A binder for this site on a response regulator transcription factor from the Terrabacteria group faces a mixed chemical problem. Nonpolar side chains lie among hydroxyl groups and charges, so it must cover a greasy patch without leaving buried polar groups short of partners.

Target sequence: MPCLLRGAAPQPINPGAVTQPEELSPSELRVLRHLPTNLTRPEIARALYVSINTINTHIRNVYSKLGAHDRSSAVQCARELGLLSTRLSGTSPK

Starting minibinder, 67 residues: PEELVREFSRPVRTSPGWREAAQNVYDFMMNMGYTDLARRMRAAIESGDKAELVRVYREYQRALAAQ

Predicted starting complex, target first:
Amino acid sequence: MPCLLRGAAPQPINPGAVTQPEELSPSELRVLRHLPTNLTRPEIARALYVSINTINTHIRNVYSKLGAHDRSSAVQCARELGLLSTRLSGTSPK
Amino acid sequence: PEELVREFSRPVRTSPGWREAAQNVYDFMMNMGYTDLARRMRAAIESGDKAELVRVYREYQRALAAQ
């Protein structure tokens, strides 16, 4: 199940405020990192302090950029690309 | 909406993780196209102006509700 994102050339982006890595924006990466958890979409929205509509839009964009059709394939693709750093506690600075 | 503002405001005012909470919201503001609010949020994060963070977040939530 190769991820579309892995094989693509860097996409042309405008310089400046646009995200630089691979094509997922920082907010999309934050949403992606919640997908392996058992949190529902409303729970993710609350954890990130945004509306449910914002989360739904971001999940759709993440799936599209990864070439995924569902949550489990998106999570698998993200792990293969190293986007889910495996820092399970995000608050452990050590 | 007001409860969400209160939930954001608590970590911003009282938590050592307030920069992370504000950065999360900044990233979403940029992705949603609220770039003027996002620039204010970024400036407040850099200066440590927590009151401005809360003001910008309130404006963001009101703008979302007005759509």
């Amino acid at each position: 199940m190769p991820c579309l994102l892995r094989g693509a050339a860097p996409q042309p982006i405008n310089p400046g405020a646009v995200t630089q890595p691979e094509e997922l924006s920082p907010s999309e990466l934050r949403v992606l990192r919640h997908l392996p958890t058992n949190l529902t979409r409303p729970e993710i929205a609350r954890a990130l302090y945004v509306s449910i509509n914002t989360i739904n839009t971001h999940i759709r964009n993440v799936y599209s950029k990864l070439g995924a059709h569902d949550r489990s394939s998106a999570v698998q693709c993200a792990r293969e690309l190293g986007l889910l750093s495996t820092r399970l506690s995000g608050t452990s600075p050590k | 909406p007001e409860e969400l503002v209160r939930e954001f405001s608590r970590p911003v005012r009282t938590s050592p993780g307030w920069r992370e909470a504000a950065q999360n919201v900044y990233d979403f503001m940029m992705n949603m196209g609220y770039t003027d609010l996002a620039r204010r949020m970024r400036a407040a994060i850099e200066s440590g102006d927590k009151a401005e963070l809360v003001r910008v977040y309130r404006e963001y939530q009101r703008a979302l509700a007005a759509q």

However plausible they seem, all structures and binding effects here are computed, not measured.

In the starting model, F28 on binder helix 2 nestles among target S27, V31, L48, V50, T54 and H58, while binder F8, P11, A21 and Y57 gather around target loop residue Y49. Each round makes one binder mutation in the parent sequence, the best design so far.

Round 1. What does Q61->R do in helix 4?

Result: It is predicted to weaken binding. The glutamine only grazes target Y49, and the arginine variant cannot be placed reliably, so the contacts offer no explanation.

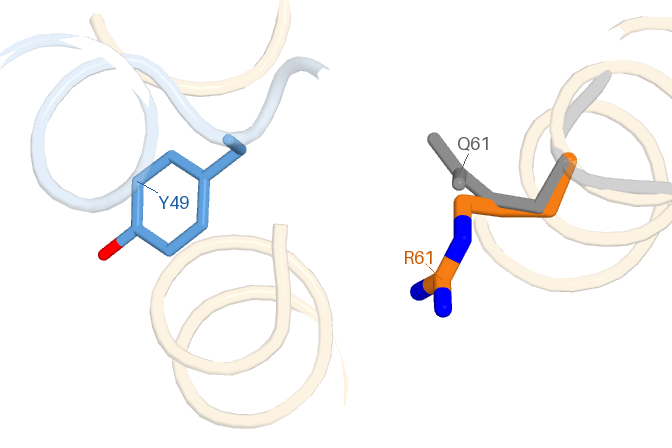
Q61->R overlaid on the parent pose near target Y49, with the old side chain gray, the new one orange and target residues blue. Only one of the repeated predictions is pictured each time, with dashes for its possible hydrogen bonds; the text follows the consensus of the predictions, so the two can differ.

Round 2. How does N24->W in helix 2 fare?

Result: The mutation is predicted to destabilize the complex. Asparagine lies against target R30 and hydrogen-bonds to it. Losing that bond may matter in this parent sequence, but the variant's binding geometry is uncertain.

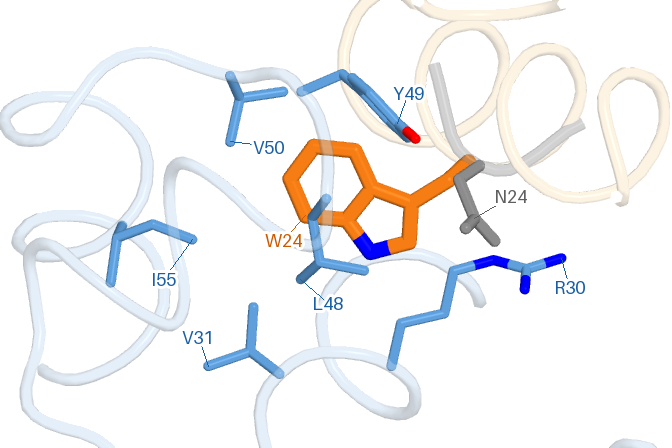
N24->W overlaid on the parent pose, with target R30, L48 and Y49 among the residues drawn.

Round 3. What follows from Y60->F in helix 4?

Result: Weaker binding is predicted. The tyrosine makes only marginal contact with target T54. Phenylalanine lacks just the hydroxyl, suggesting a role for that group, though no dependable model shows what changes.

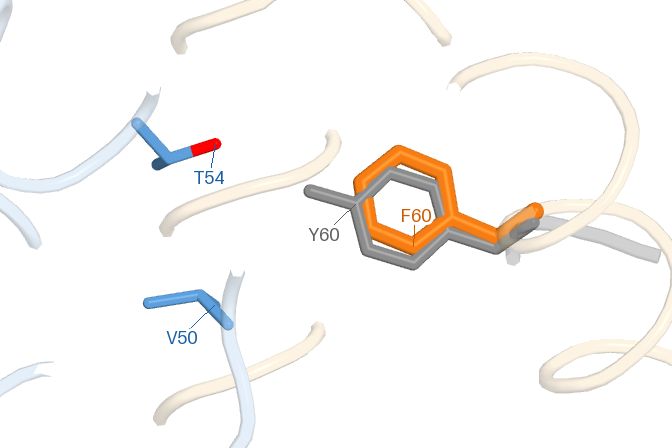
Y60->F overlaid on the parent pose beside target V50 and T54.

Round 4. What about Y57->F, also in helix 4?

Result: This is predicted to weaken binding. Binder Y57 rests against target Y49 and hydrogen-bonds to its backbone. The variant's placement is unresolved, but a phenylalanine side chain cannot make that bond, a likely source of the loss.

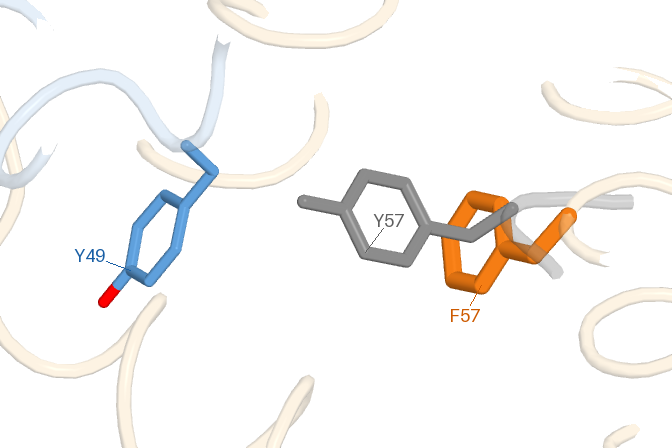
Y57->F overlaid on the parent pose beside target Y49.

Round 5. How does the loop mutation P11->L affect binding?

Result: Predicted binding is essentially unchanged. Proline and leucine both lean on target Y49, apparently to similar effect. The parent sequence keeps proline.

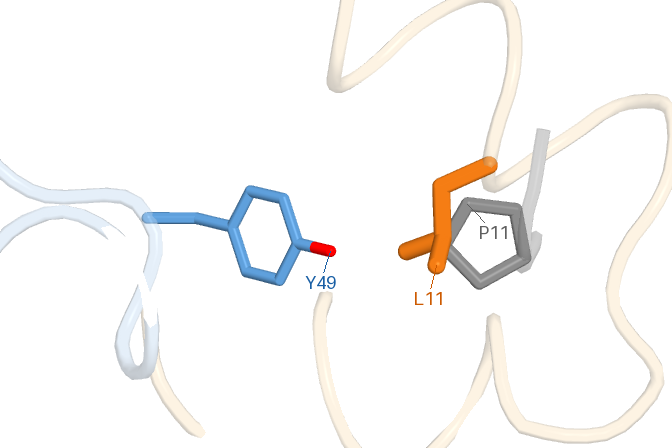
P11->L beside target Y49.

Round 6. What happens with Y57->K?

Result: Lysine is predicted to destabilize the complex. No reliable arrangement emerges, but a flexible, charged chain probably cannot reproduce the tyrosine's ring contact and backbone hydrogen bond with target Y49.

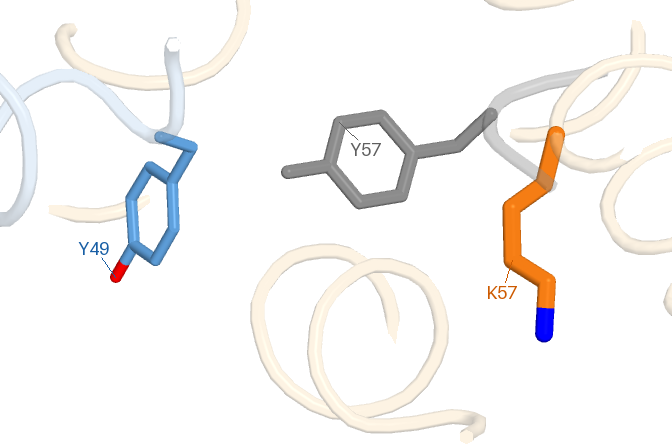
Y57->K overlaid on the parent pose near target Y49.

Round 7. What is the effect of A21->E in helix 2?

Result: Binding is predicted to weaken. Alanine's methyl group sits against target Y49. A larger, charged group may fit poorly there, although the variant is not modelled with confidence.

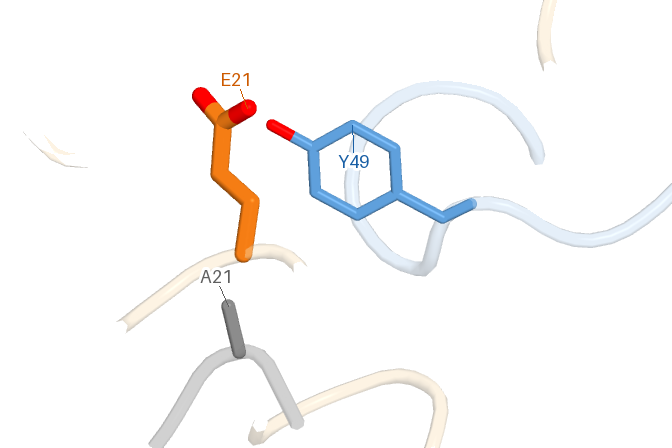
A21->E next to target Y49.

Round 8. How does the complex respond to N31->A in helix 2?

Result: It is predicted to become less stable. Asparagine hydrogen-bonds to target S25 and H58, which a methyl group cannot do. That is a plausible cause, though the variant's position is uncertain.

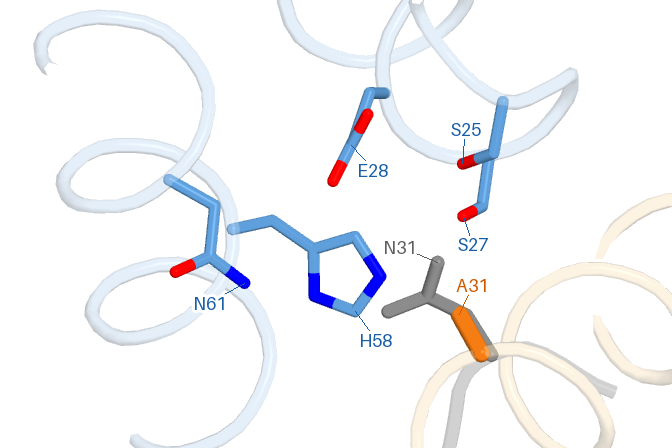
N31->A with target S25, S27, E28, H58 and N61.

Round 9. What does L64->E do in helix 4?

Result: It is predicted to strengthen binding greatly. Leucine has no consistent target contact, whereas glutamate lies against target S51 and hydrogen-bonds to S51, N53 and T54, including the T54 backbone. These residues sit where a loop enters a helix, a place where hydroxyls and exposed backbone NH groups probably suit a carboxylate.

Elsewhere, binder M32 gains contact with target T57, and binder Y60 meets target V50 and bonds to the S51 backbone. Binder D27 loses its salt bridge to target R30. E64 joins the parent sequence.

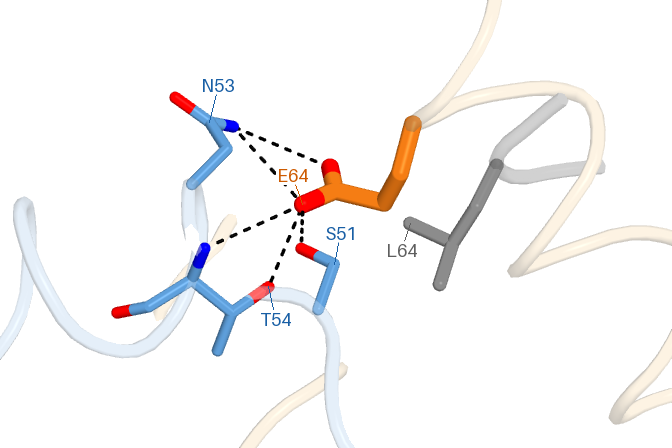
L64->E with target S51, N53 and T54.

Round 10. How does L4->I in helix 1 fare?

Result: Predicted stability stays about level. Isoleucine settles against target Y49, which leucine only brushes, but the added contact brings no clear benefit. Leucine stays.

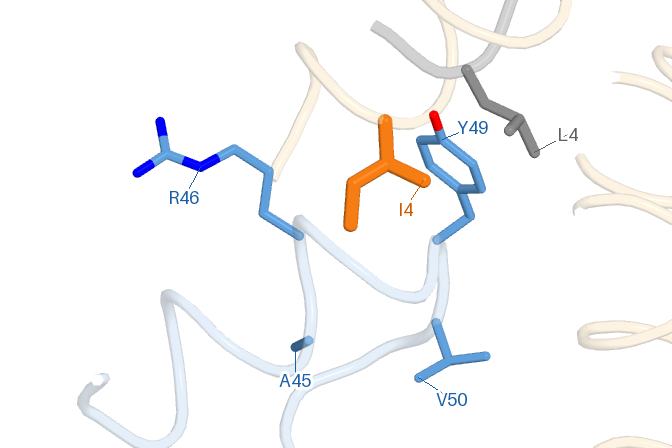
L4->I near target A45, R46, Y49 and V50, with the parent overlaid on the new pose.

Round 11. And L4->P at the same position?

Result: Proline is predicted to destabilize the complex severely. Leucine's faint contact with target Y49 hardly accounts for this, and the variant has no trustworthy placement. Proline lacks a backbone NH and may disturb binder helix 1.

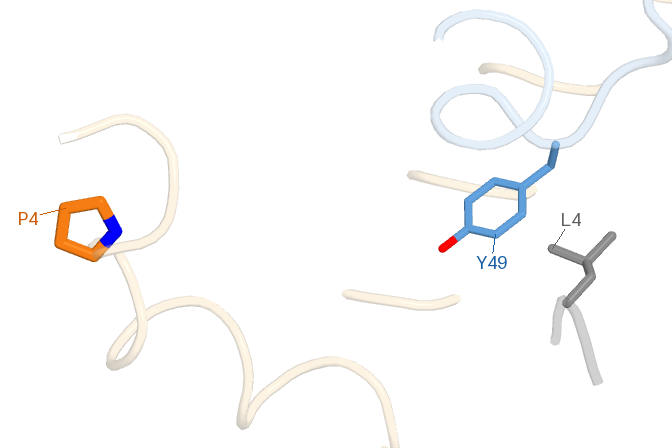
L4->P overlaid on the parent pose near target Y49.

Round 12. What comes of N31->D?

Result: The mutation is predicted to stabilize the complex. Asparagine hydrogen-bonds to target S25, E28 and H58. Aspartate keeps the S25 and H58 bonds but brings a like charge close to E28. The backbone of binder F28 gains a hydrogen bond to target S27, while binder D27 loses contact with target P26. A charged acceptor may bond well enough to outweigh the repulsion. D31 is carried forward alongside E64.

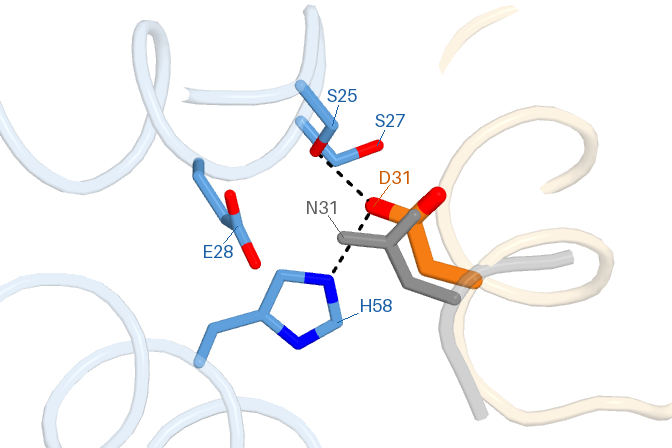
N31->D with target S25, S27, E28 and H58.

Round 13. What does Q61->R do in the present parent sequence?

Result: Much weaker binding is predicted. Glutamine has no lasting target contact, while arginine presses against target S51. Binder E7 gains a salt bridge to target R46, and binder N24 a bond to the target L48 backbone. However, the hydrogen bonds from binder Y60 to target S51 and from binder F28 to target S27 disappear, as does binder V25's contact with target Y49. Arginine may shift the binder into a poorer fit.

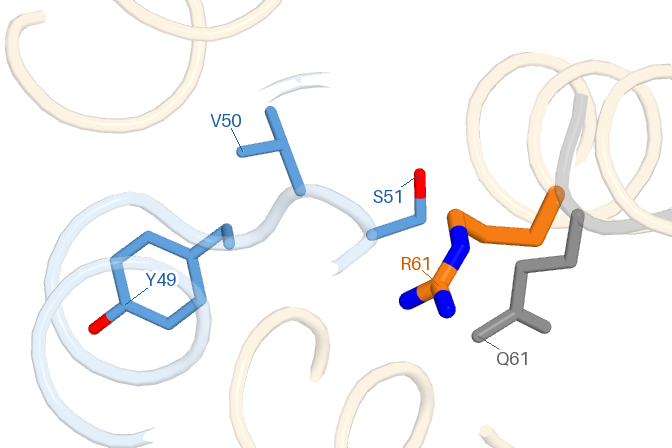
Q61->R with target Y49, V50 and S51.

Round 14. How does Y57->I affect the complex?

Result: It is predicted to destabilize it sharply. Isoleucine keeps neither the packing nor the backbone hydrogen bond with target Y49, and binder Y60 loses its bond to target S51. Taken with phenylalanine and lysine, this suggests that the position needs a hydroxyl held out on a ring.

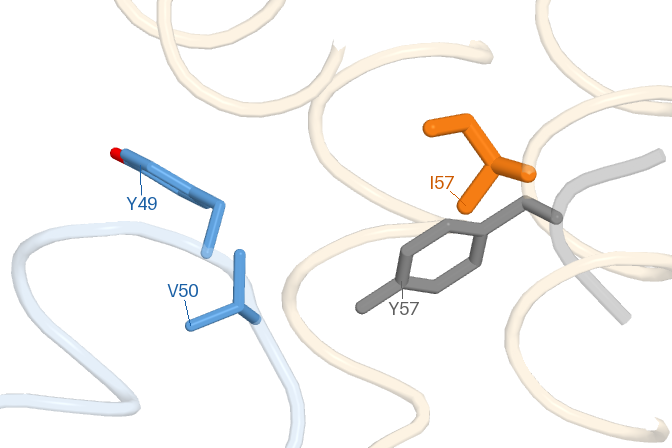
Y57->I beside target Y49 and V50.

Round 15. What follows from D31->G?

Result: Glycine is predicted to weaken binding substantially. The hydrogen bonds to target S25 and H58 give way to glancing contact with S27 and H58. Binder N24 and D27 gain contacts, but V25, F28 and Y60 lose some. As with alanine, the missing polar side chain is a likely cause, and glycine may also loosen the helix.

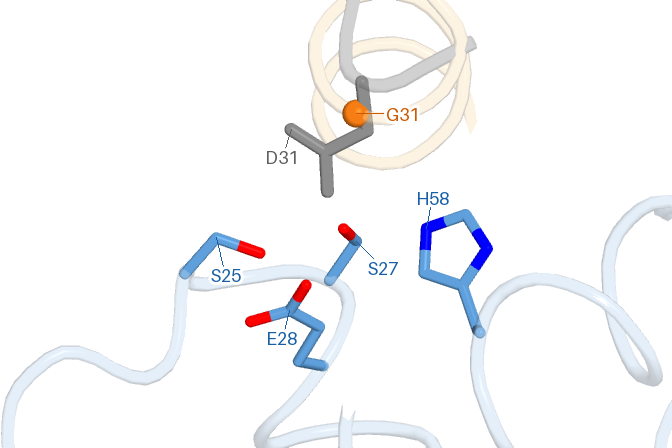
D31->G with target S25, S27, E28 and H58.

Round 16. What is the effect of E64->K?

Result: The complex is predicted to be far less stable. Lysine still hydrogen-bonds to target S51 and T54, but loses N53 and the T54 backbone. Among other shifts, binder M32 parts from target T57 and binder Y60 from target V50. The site seems to prefer a negative acceptor, and lysine's ammonium group can only donate hydrogen bonds.

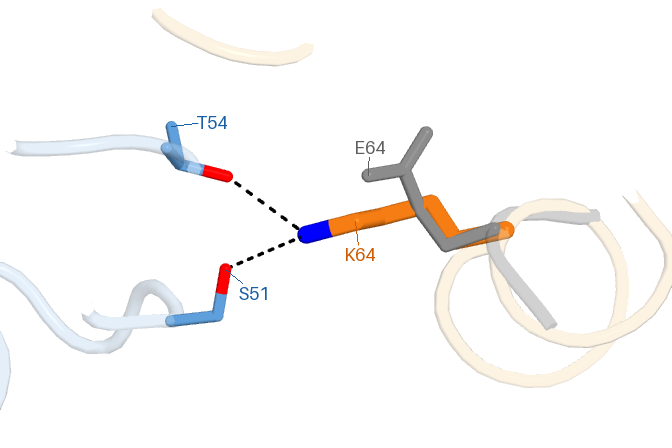
E64->K near target S51 and T54, with the parent overlaid on the new pose.

Round 17. How does N24->Y fare?

Result: It is predicted to weaken binding markedly. Tyrosine still lies against target R30, but gives up asparagine's hydrogen bond and finds no new partner, which may leave the loss uncompensated.

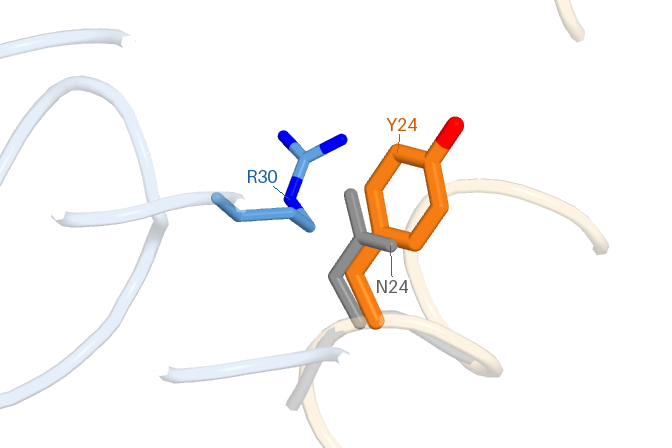
N24->Y beside target R30.

Round 18. What does N24->W do in the present parent sequence?

Result: Here it is predicted to strengthen binding. Tryptophan also gives up the hydrogen bond to target R30, but its broad ring spans R30, L48 and Y49, and the extra packing plausibly repays the loss. W24 is kept. The same mutation is unfavorable in round 2, whose parent differs only at binder positions 31 and 64, so its benefit appears to depend on D31, E64 or both.

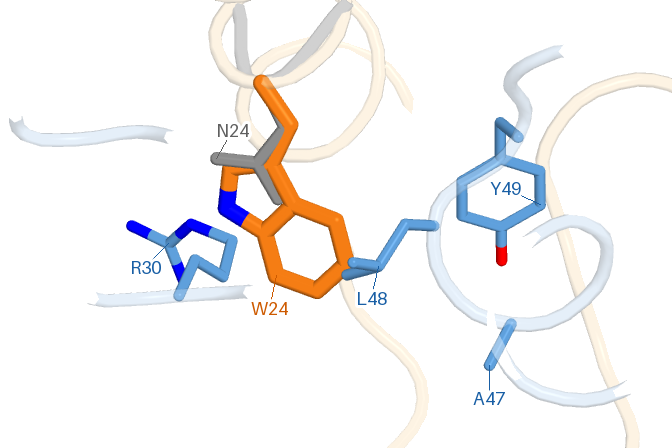
N24->W with target R30, A47, L48 and Y49.

The best design combines L64->E, N31->D and N24->W, and is predicted to bind far more strongly than the start, with a confidently modelled interface.

Final sequence: PEELVREFSRPVRTSPGWREAAQWVYDFMMDMGYTDLARRMRAAIESGDKAELVRVYREYQRAEAAQ

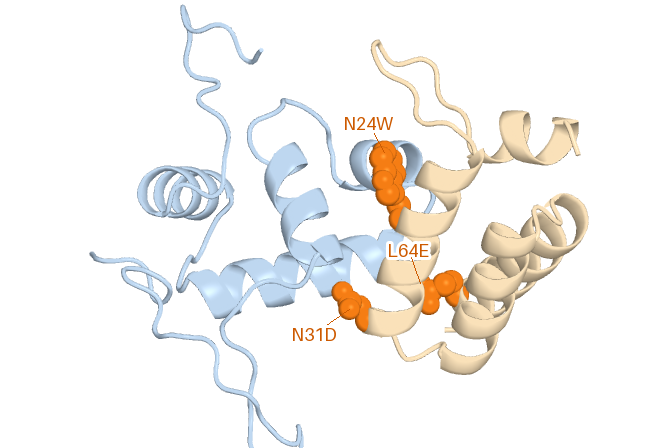
The whole final complex, with the target pale blue, the binder pale orange and the side chains that differ from the start as orange spheres.

The predictions favor an aromatic center flanked by hydrogen-bond acceptors. On one side, glutamate at binder position 64 meets target S51, N53 and T54, giving the largest predicted gain. On the other, aspartate at binder position 31 meets target S25 and H58. Between them, tyrosines at binder positions 57 and 60 combine packing with bonds to the target backbone at Y49 and S51, respectively. With both carboxylates present, tryptophan is favored at binder position 24. Binder F28 fills the nonpolar patch throughout, though no mutation tests it.

The predictions disfavor removing either tyrosine hydroxyl. They also argue against giving the binder lysine at 64, arginine at 61, alanine or glycine at 31, tyrosine at 24, glutamate at 21 or proline at 4.